# A minibinder against a DUF86 domain-containing protein

The surface this binder covered, on a bacterial DUF86 domain-containing protein, was a stretch of helices and connecting loops, with hydrophobic side chains lying among charged ones. All the structures and binding effects we will discuss were predicted by computer, not measured at the bench.

Here is the target: MSKDNAYLADILNASKSIRRFVEGVTKEAFLANEEKYEAVNRKLELIGEASRHLSPEAQAKFPDIPWKLIGAMRNILIHDYEDVDLEIVWNTAQKDIPKLIVALEDYFTRLAGTSE

And here is the starting minibinder, 71 residues long: SELEELANKGKGFAKLAEQLAKRLAKREANGEEPPEDEKGDMSAEEVYADMEAYQERMRRRMEEAAEEMAQ

This is the structural model for those sequences.
Amino acid sequence: MSKDNAYLADILNASKSIRRFVEGVTKEAFLANEEKYEAVNRKLELIGEASRHLSPEAQAKFPDIPWKLIGAMRNILIHDYEDVDLEIVWNTAQKDIPKLIVALEDYFTRLAGTSE
Amino acid sequence: SELEELANKGKGFAKLAEQLAKRLAKREANGEEPPEDEKGDMSAEEVYADMEAYQERMRRRMEEAAEEMAQ
Repeated sequence: MSKDNAYLADILNASKSIRRFVEGVTKEAFLANEEKYEAVNRKLELIGEASRHLSPEAQAKFPDIPWKLIGAMRNILIHDYEDVDLEIVWNTAQKDIPKLIVALEDYFTRLAGTSE
Repeated sequence: SELEELANKGKGFAKLAEQLAKRLAKREANGEEPPEDEKGDMSAEEVYADMEAYQERMRRRMEEAAEEMAQ
């Protein structure tokens, strides 16, 4: 239970880093910038790894988040990263990552409200 | 729009999952064992099943959102 919150915090922090890395960046600029898309890929790996450690109970709190697919994503990024379609990485950063941030910030805000 | 956002929800993860499933199927067809750090992880068939379940869940939520917007 308490280990789950640490993993969720890791996921949230990595997601916020991705948001910063792509803020104000066009798709074309992203695809042309190896340093930037490698940084995003590293954060996605961290998100996938942390997701693999979540208990079923933690995963159930977020039914719209595909935790198992996110965890599986890690395998592509570690073992076949040269084959990763960067357009898919871009779309993940633009479409999926903001939704993760919203869900996890809402969770931690509600958790903090019960502690204060 | 809200409908476009729901249609795009999880699209990146689903596409990466499709890429994973193709890699797993190729490994299985070649008779290769998974890397040690992947043992216990989903098979190709399980990835496809989980991807389909996820997409159906998102489709259902898109229909619900569209019904709410029509009210």

Each variant made one edit to the best binder so far, which I will call the incumbent.

## The charged edges and the second helix

R61Q, in the binder's third helix, was predicted to be neutral for binding. Arginine had formed a salt bridge with target D64, and glutamine offered a hydrogen bond instead, apparently an adequate substitute.

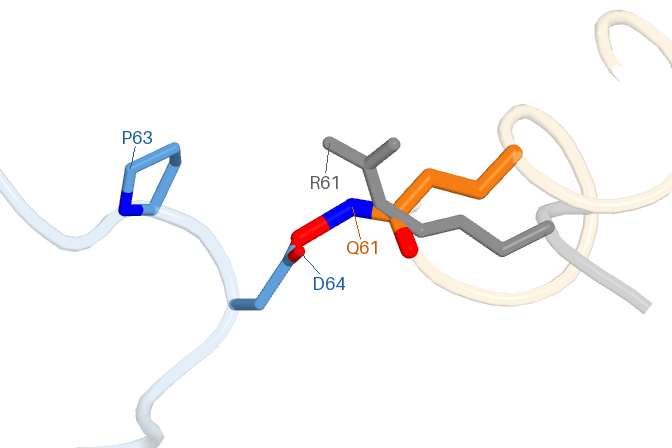
R61Q beside target P63 and D64, with the old side chain gray, the new one orange and target residues blue. Each close-up shows one of several predicted models, with close polar atoms joined by dashes; a bond that most other predictions lack is treated as absent in the text.

With A17L, in the second helix, the predicted interface was worse than the incumbent's. Alanine had rested against target L69, but the leucine variant could not be placed reliably, so the cause remained uncertain.

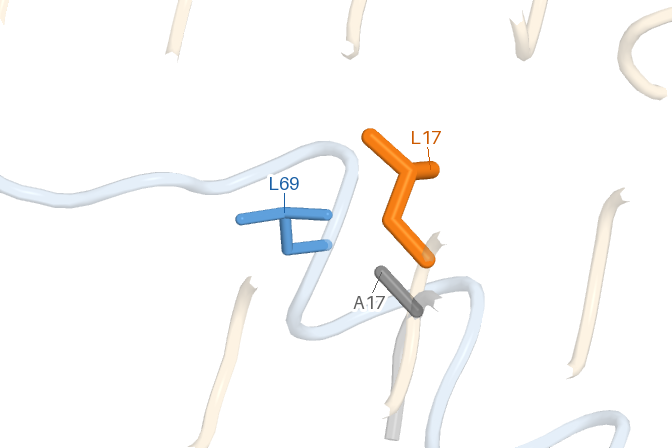
A17L beside target L69.

R23H, farther along that helix, left predicted binding flat. Arginine had paired with target D80. The histidine variant gave no dependable structure, so I cannot say what replaced that salt bridge.

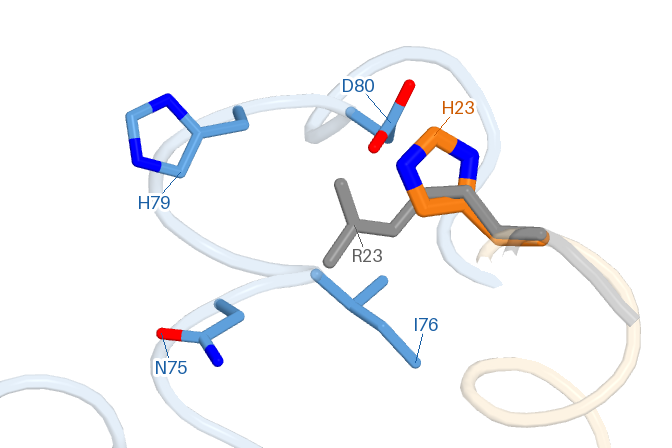
R23H with target N75, I76, H79 and D80.

The binder bearing N8D, in the first helix, was predicted to perform like the incumbent. Simple contact with target K95 became a salt bridge. Exposed charge pairs compete with water, which may explain why it added nothing.

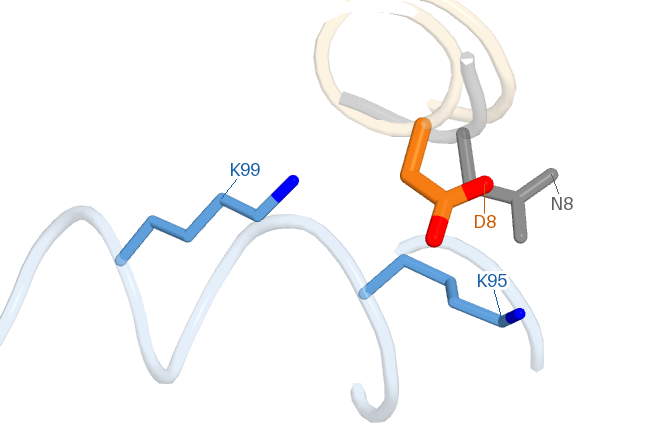
N8D near target K95 and K99.

As far as modelled binding went, D50M in the third helix was neutral. Methionine kept aspartate's contact with target L69 and also reached K68, while binder N8 lost touch with target K95.

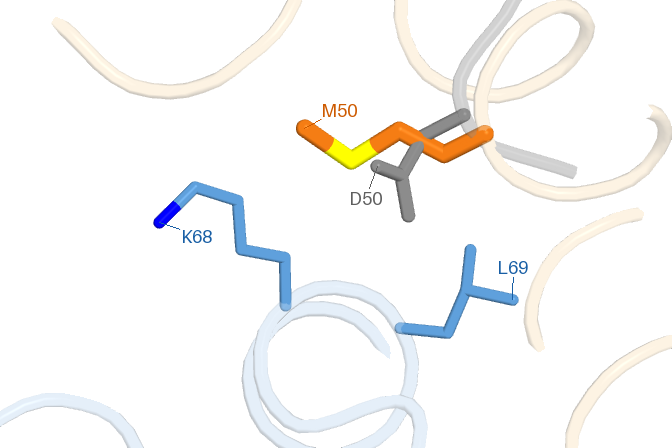
D50M beside target K68 and L69.

For L20I, in the second helix, the computed interface was about equal to the incumbent's. Both isomers lay against target A72 and I76. Nearby, target L69 exchanged binder D50 and Y54 for binder M42.

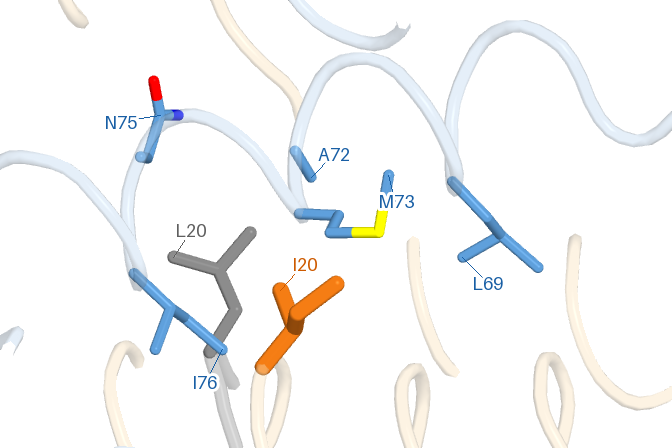
L20I with target L69, A72, M73, N75 and I76.

R23K held expected binding level. Lysine preserved the positive charge, the packing and the salt bridge with target D80.

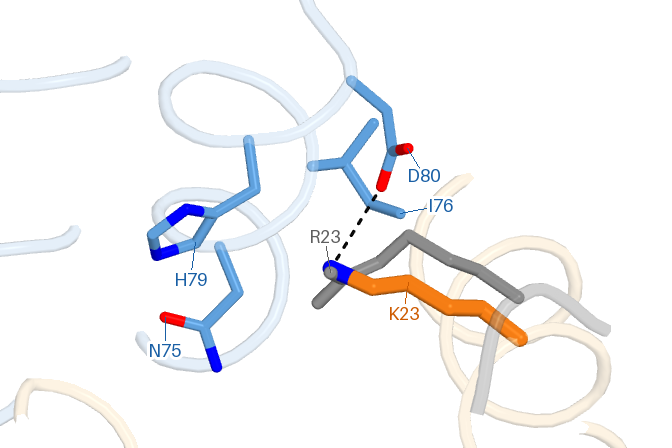
R23K with target N75, I76, H79 and D80.

The binder carrying A17F matched the incumbent in the predictions. The ring reached beyond target L69 to P66 and I70, but binder G10 and G12 lost their backbone hydrogen bonds to target D96. Perhaps gains and losses cancelled. Since phenylalanine was tolerated, bulk alone could not explain the leucine result.

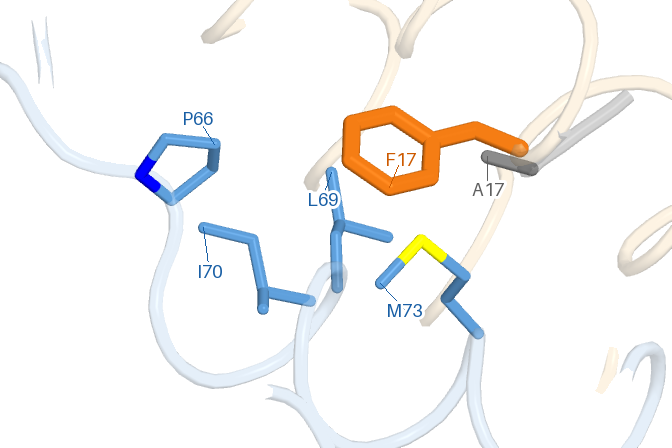
A17F among target P66, L69, I70 and M73.

## Around the target's P66 loop

For predicted binding, R61N was neutral. Like glutamine, asparagine replaced the salt bridge to target D64 with a hydrogen bond, suggesting that a polar partner sufficed there.

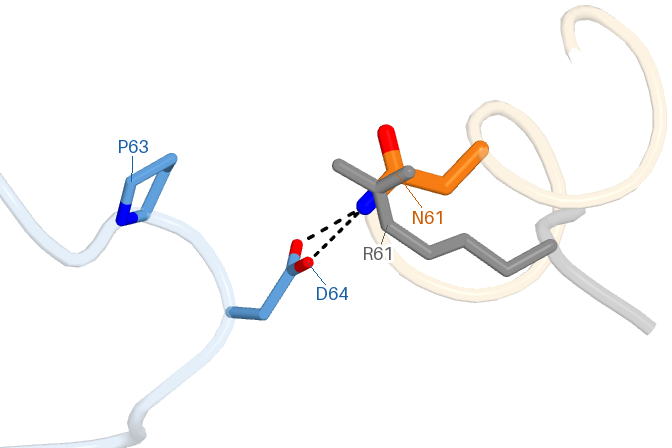
R61N beside target P63 and D64.

F13H, early in the second helix, gave a poorer predicted interface than the incumbent's. Phenylalanine had nestled among target P66, I70, M73, T92 and D96. No trustworthy pose emerged with histidine, but a smaller, polar ring plausibly suited this largely hydrophobic patch less well.

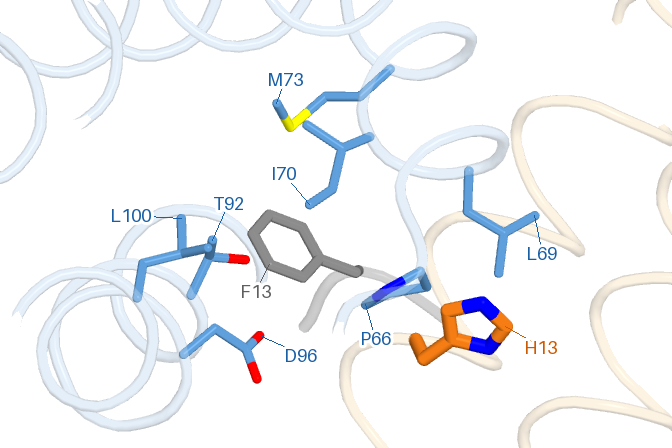
F13H, laid onto the earlier design's pose, with target P66, L69, I70, M73, T92, D96 and L100.

G10F, in the loop before the second helix, sent predicted binding far above the incumbent's. Glycine had offered only a backbone hydrogen bond to target D96. Phenylalanine pressed against target D64, I65, P66, D96, K99 and L100, probably filling a hollow and burying its nonpolar surface. Elsewhere, binder Q19 gained a hydrogen bond to the backbone of target D85, and binder F13 gave up target P66. This variant became the incumbent.

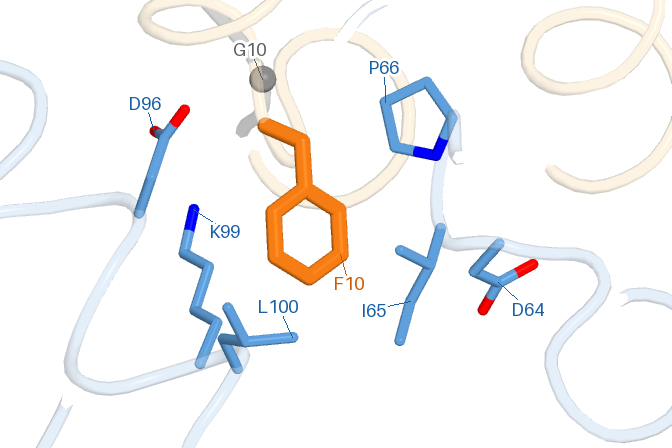
G10F among target D64, I65, P66, D96, K99 and L100.

On that background, the binder bearing R23K was computed to perform like the incumbent. Lysine kept the salt bridge to target D80 and added one to D83, without evident benefit.

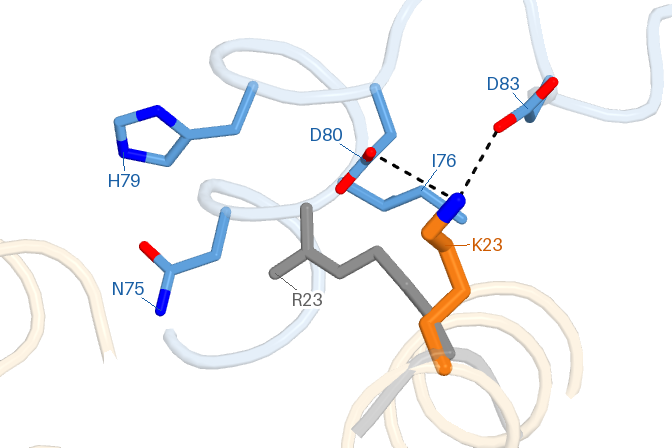
R23K with target N75, I76, H79, D80 and D83.

L6K, in the first helix, was neutral as far as predicted binding went. Leucine had only grazed target D64, and lysine found no lasting partner despite its complementary charge.

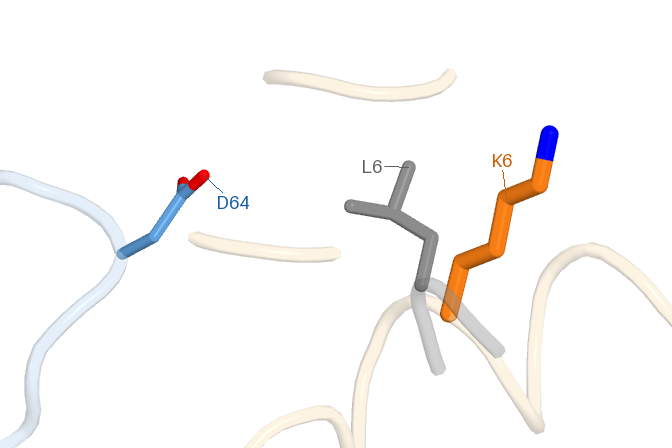
L6K near target D64.

With Y54M, in the third helix, the modelled interface was far worse than the incumbent's. Tyrosine had covered target P66 and L69 and hydrogen-bonded to the backbone of D64. Methionine touched D64 and P66 but made no such bond. A flexible chain was probably a poor replacement for a ring with a polar group.

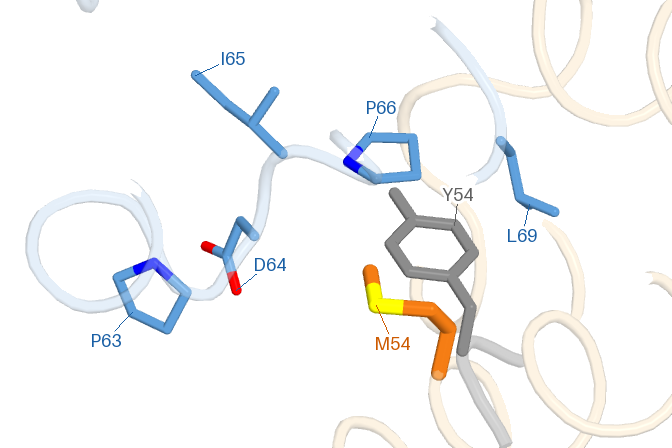
Y54M with target P63, D64, I65, P66 and L69.

Y54H, at the same position, moved predicted binding up, and it joined G10F in the incumbent. Histidine retained only the contact with target P66, while binder F10 gained a backbone hydrogen bond to target D96 and binder K9 settled against target K99. The smaller ring may have let that binder loop seat better, though its own contacts did not explain the gain.

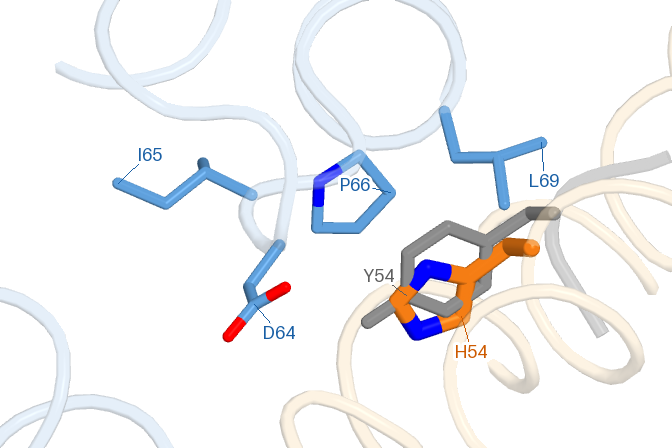
Y54H with target D64, I65, P66 and L69.

The binder bearing R61M was predicted to underperform this incumbent. Methionine still touched target D64 but lost the salt bridge. Recall that glutamine and asparagine, tolerated on the starting design, had both supplied a hydrogen bond. The likely cost here was leaving the carboxylate without that polar partner.

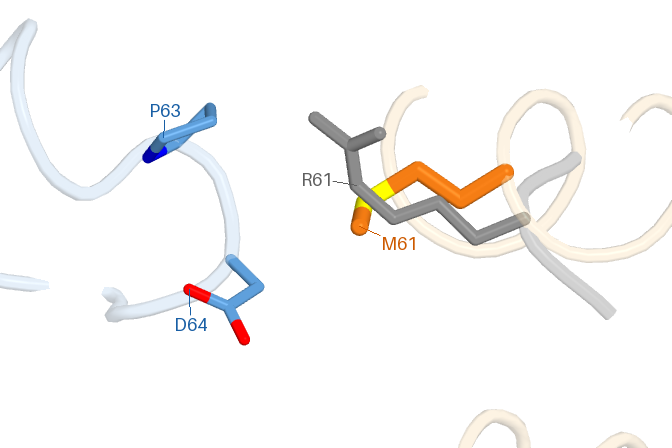
R61M beside target P63 and D64.

## Along the target helix between P66 and D80

In terms of expected binding, R23Q was neutral. Glutamine stayed against target D80 but surrendered the salt bridges that arginine by then made to D80 and D83. Binder R27 picked up target D80, which may have compensated.

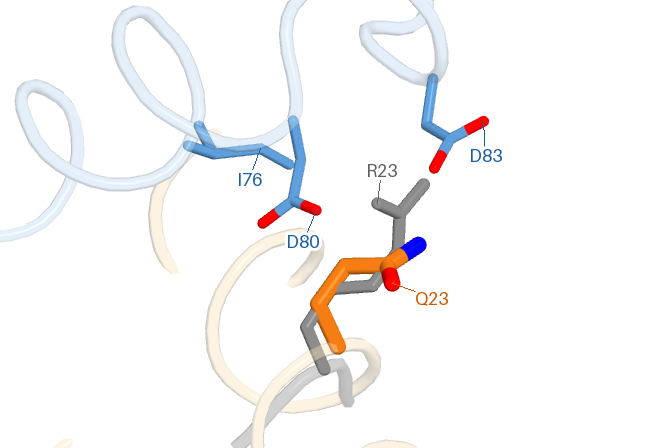
R23Q with target I76, D80 and D83.

The predicted interface for L20Y was better than the incumbent's. Leucine had touched target A72, N75 and I76. Tyrosine kept the first two and hydrogen-bonded to N75, apparently suiting a spot where nonpolar and polar surface met. Binder L16 also reached target T92, and binder R27 paired with target D80. The edit was carried forward.

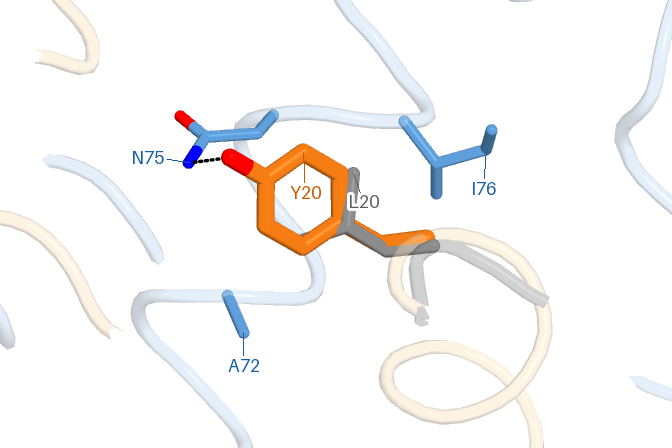
L20Y beside target A72, N75 and I76.

H54F brought computed binding down from the incumbent's. Phenylalanine kept target P66 and added L69, yet among other shifts, binder L16 lost target T92 and binder R27 lost its salt bridge. Taken with tyrosine and methionine, this suggested that a compact, polar ring mattered more here than extra hydrophobic contact.

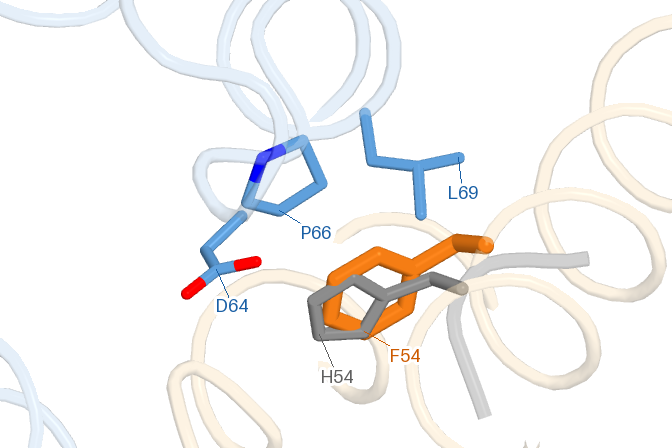
H54F with target D64, P66 and L69.

## The interface as a whole

The best design combined G10F, Y54H and L20Y, and was predicted to bind far better than the start.

Here is its sequence: SELEELANKFKGFAKLAEQYAKRLAKREANGEEPPEDEKGDMSAEEVYADMEAHQERMRRRMEEAAEEMAQ

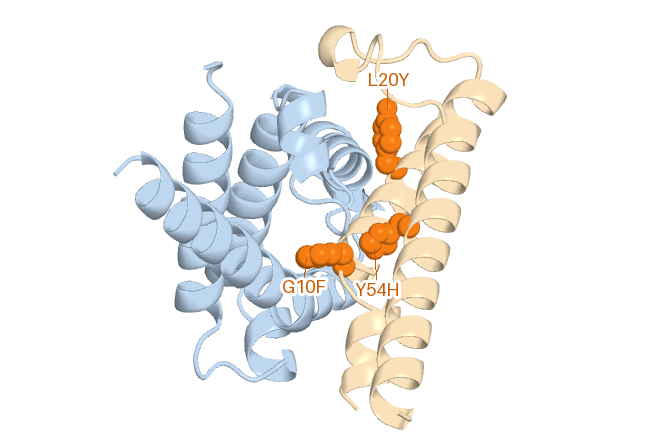
The final complex, with the target pale blue, the binder pale orange and the side chains changed by G10F, L20Y and Y54H as orange spheres.

So what did this target want? Above all, the predictions favored phenylalanine at binder position 10, against target I65, P66 and L100, alongside binder F13 on target I70 and M73. Backbone hydrogen bonds from that part of the binder held target D96. On either side, the predictions favored rings with some polarity: tyrosine at binder position 20, bonding to target N75, and histidine at 54, against target P66. Binder position 61 did best with a charged or hydrogen-bonding partner for target D64.

The edits to avoid, by these predictions, were histidine at binder position 13, leucine at 17, methionine at 54 or 61, and phenylalanine in place of histidine at 54. Binder position 23 tolerated every replacement tried, and extra salt bridges at the edges brought no predicted gain.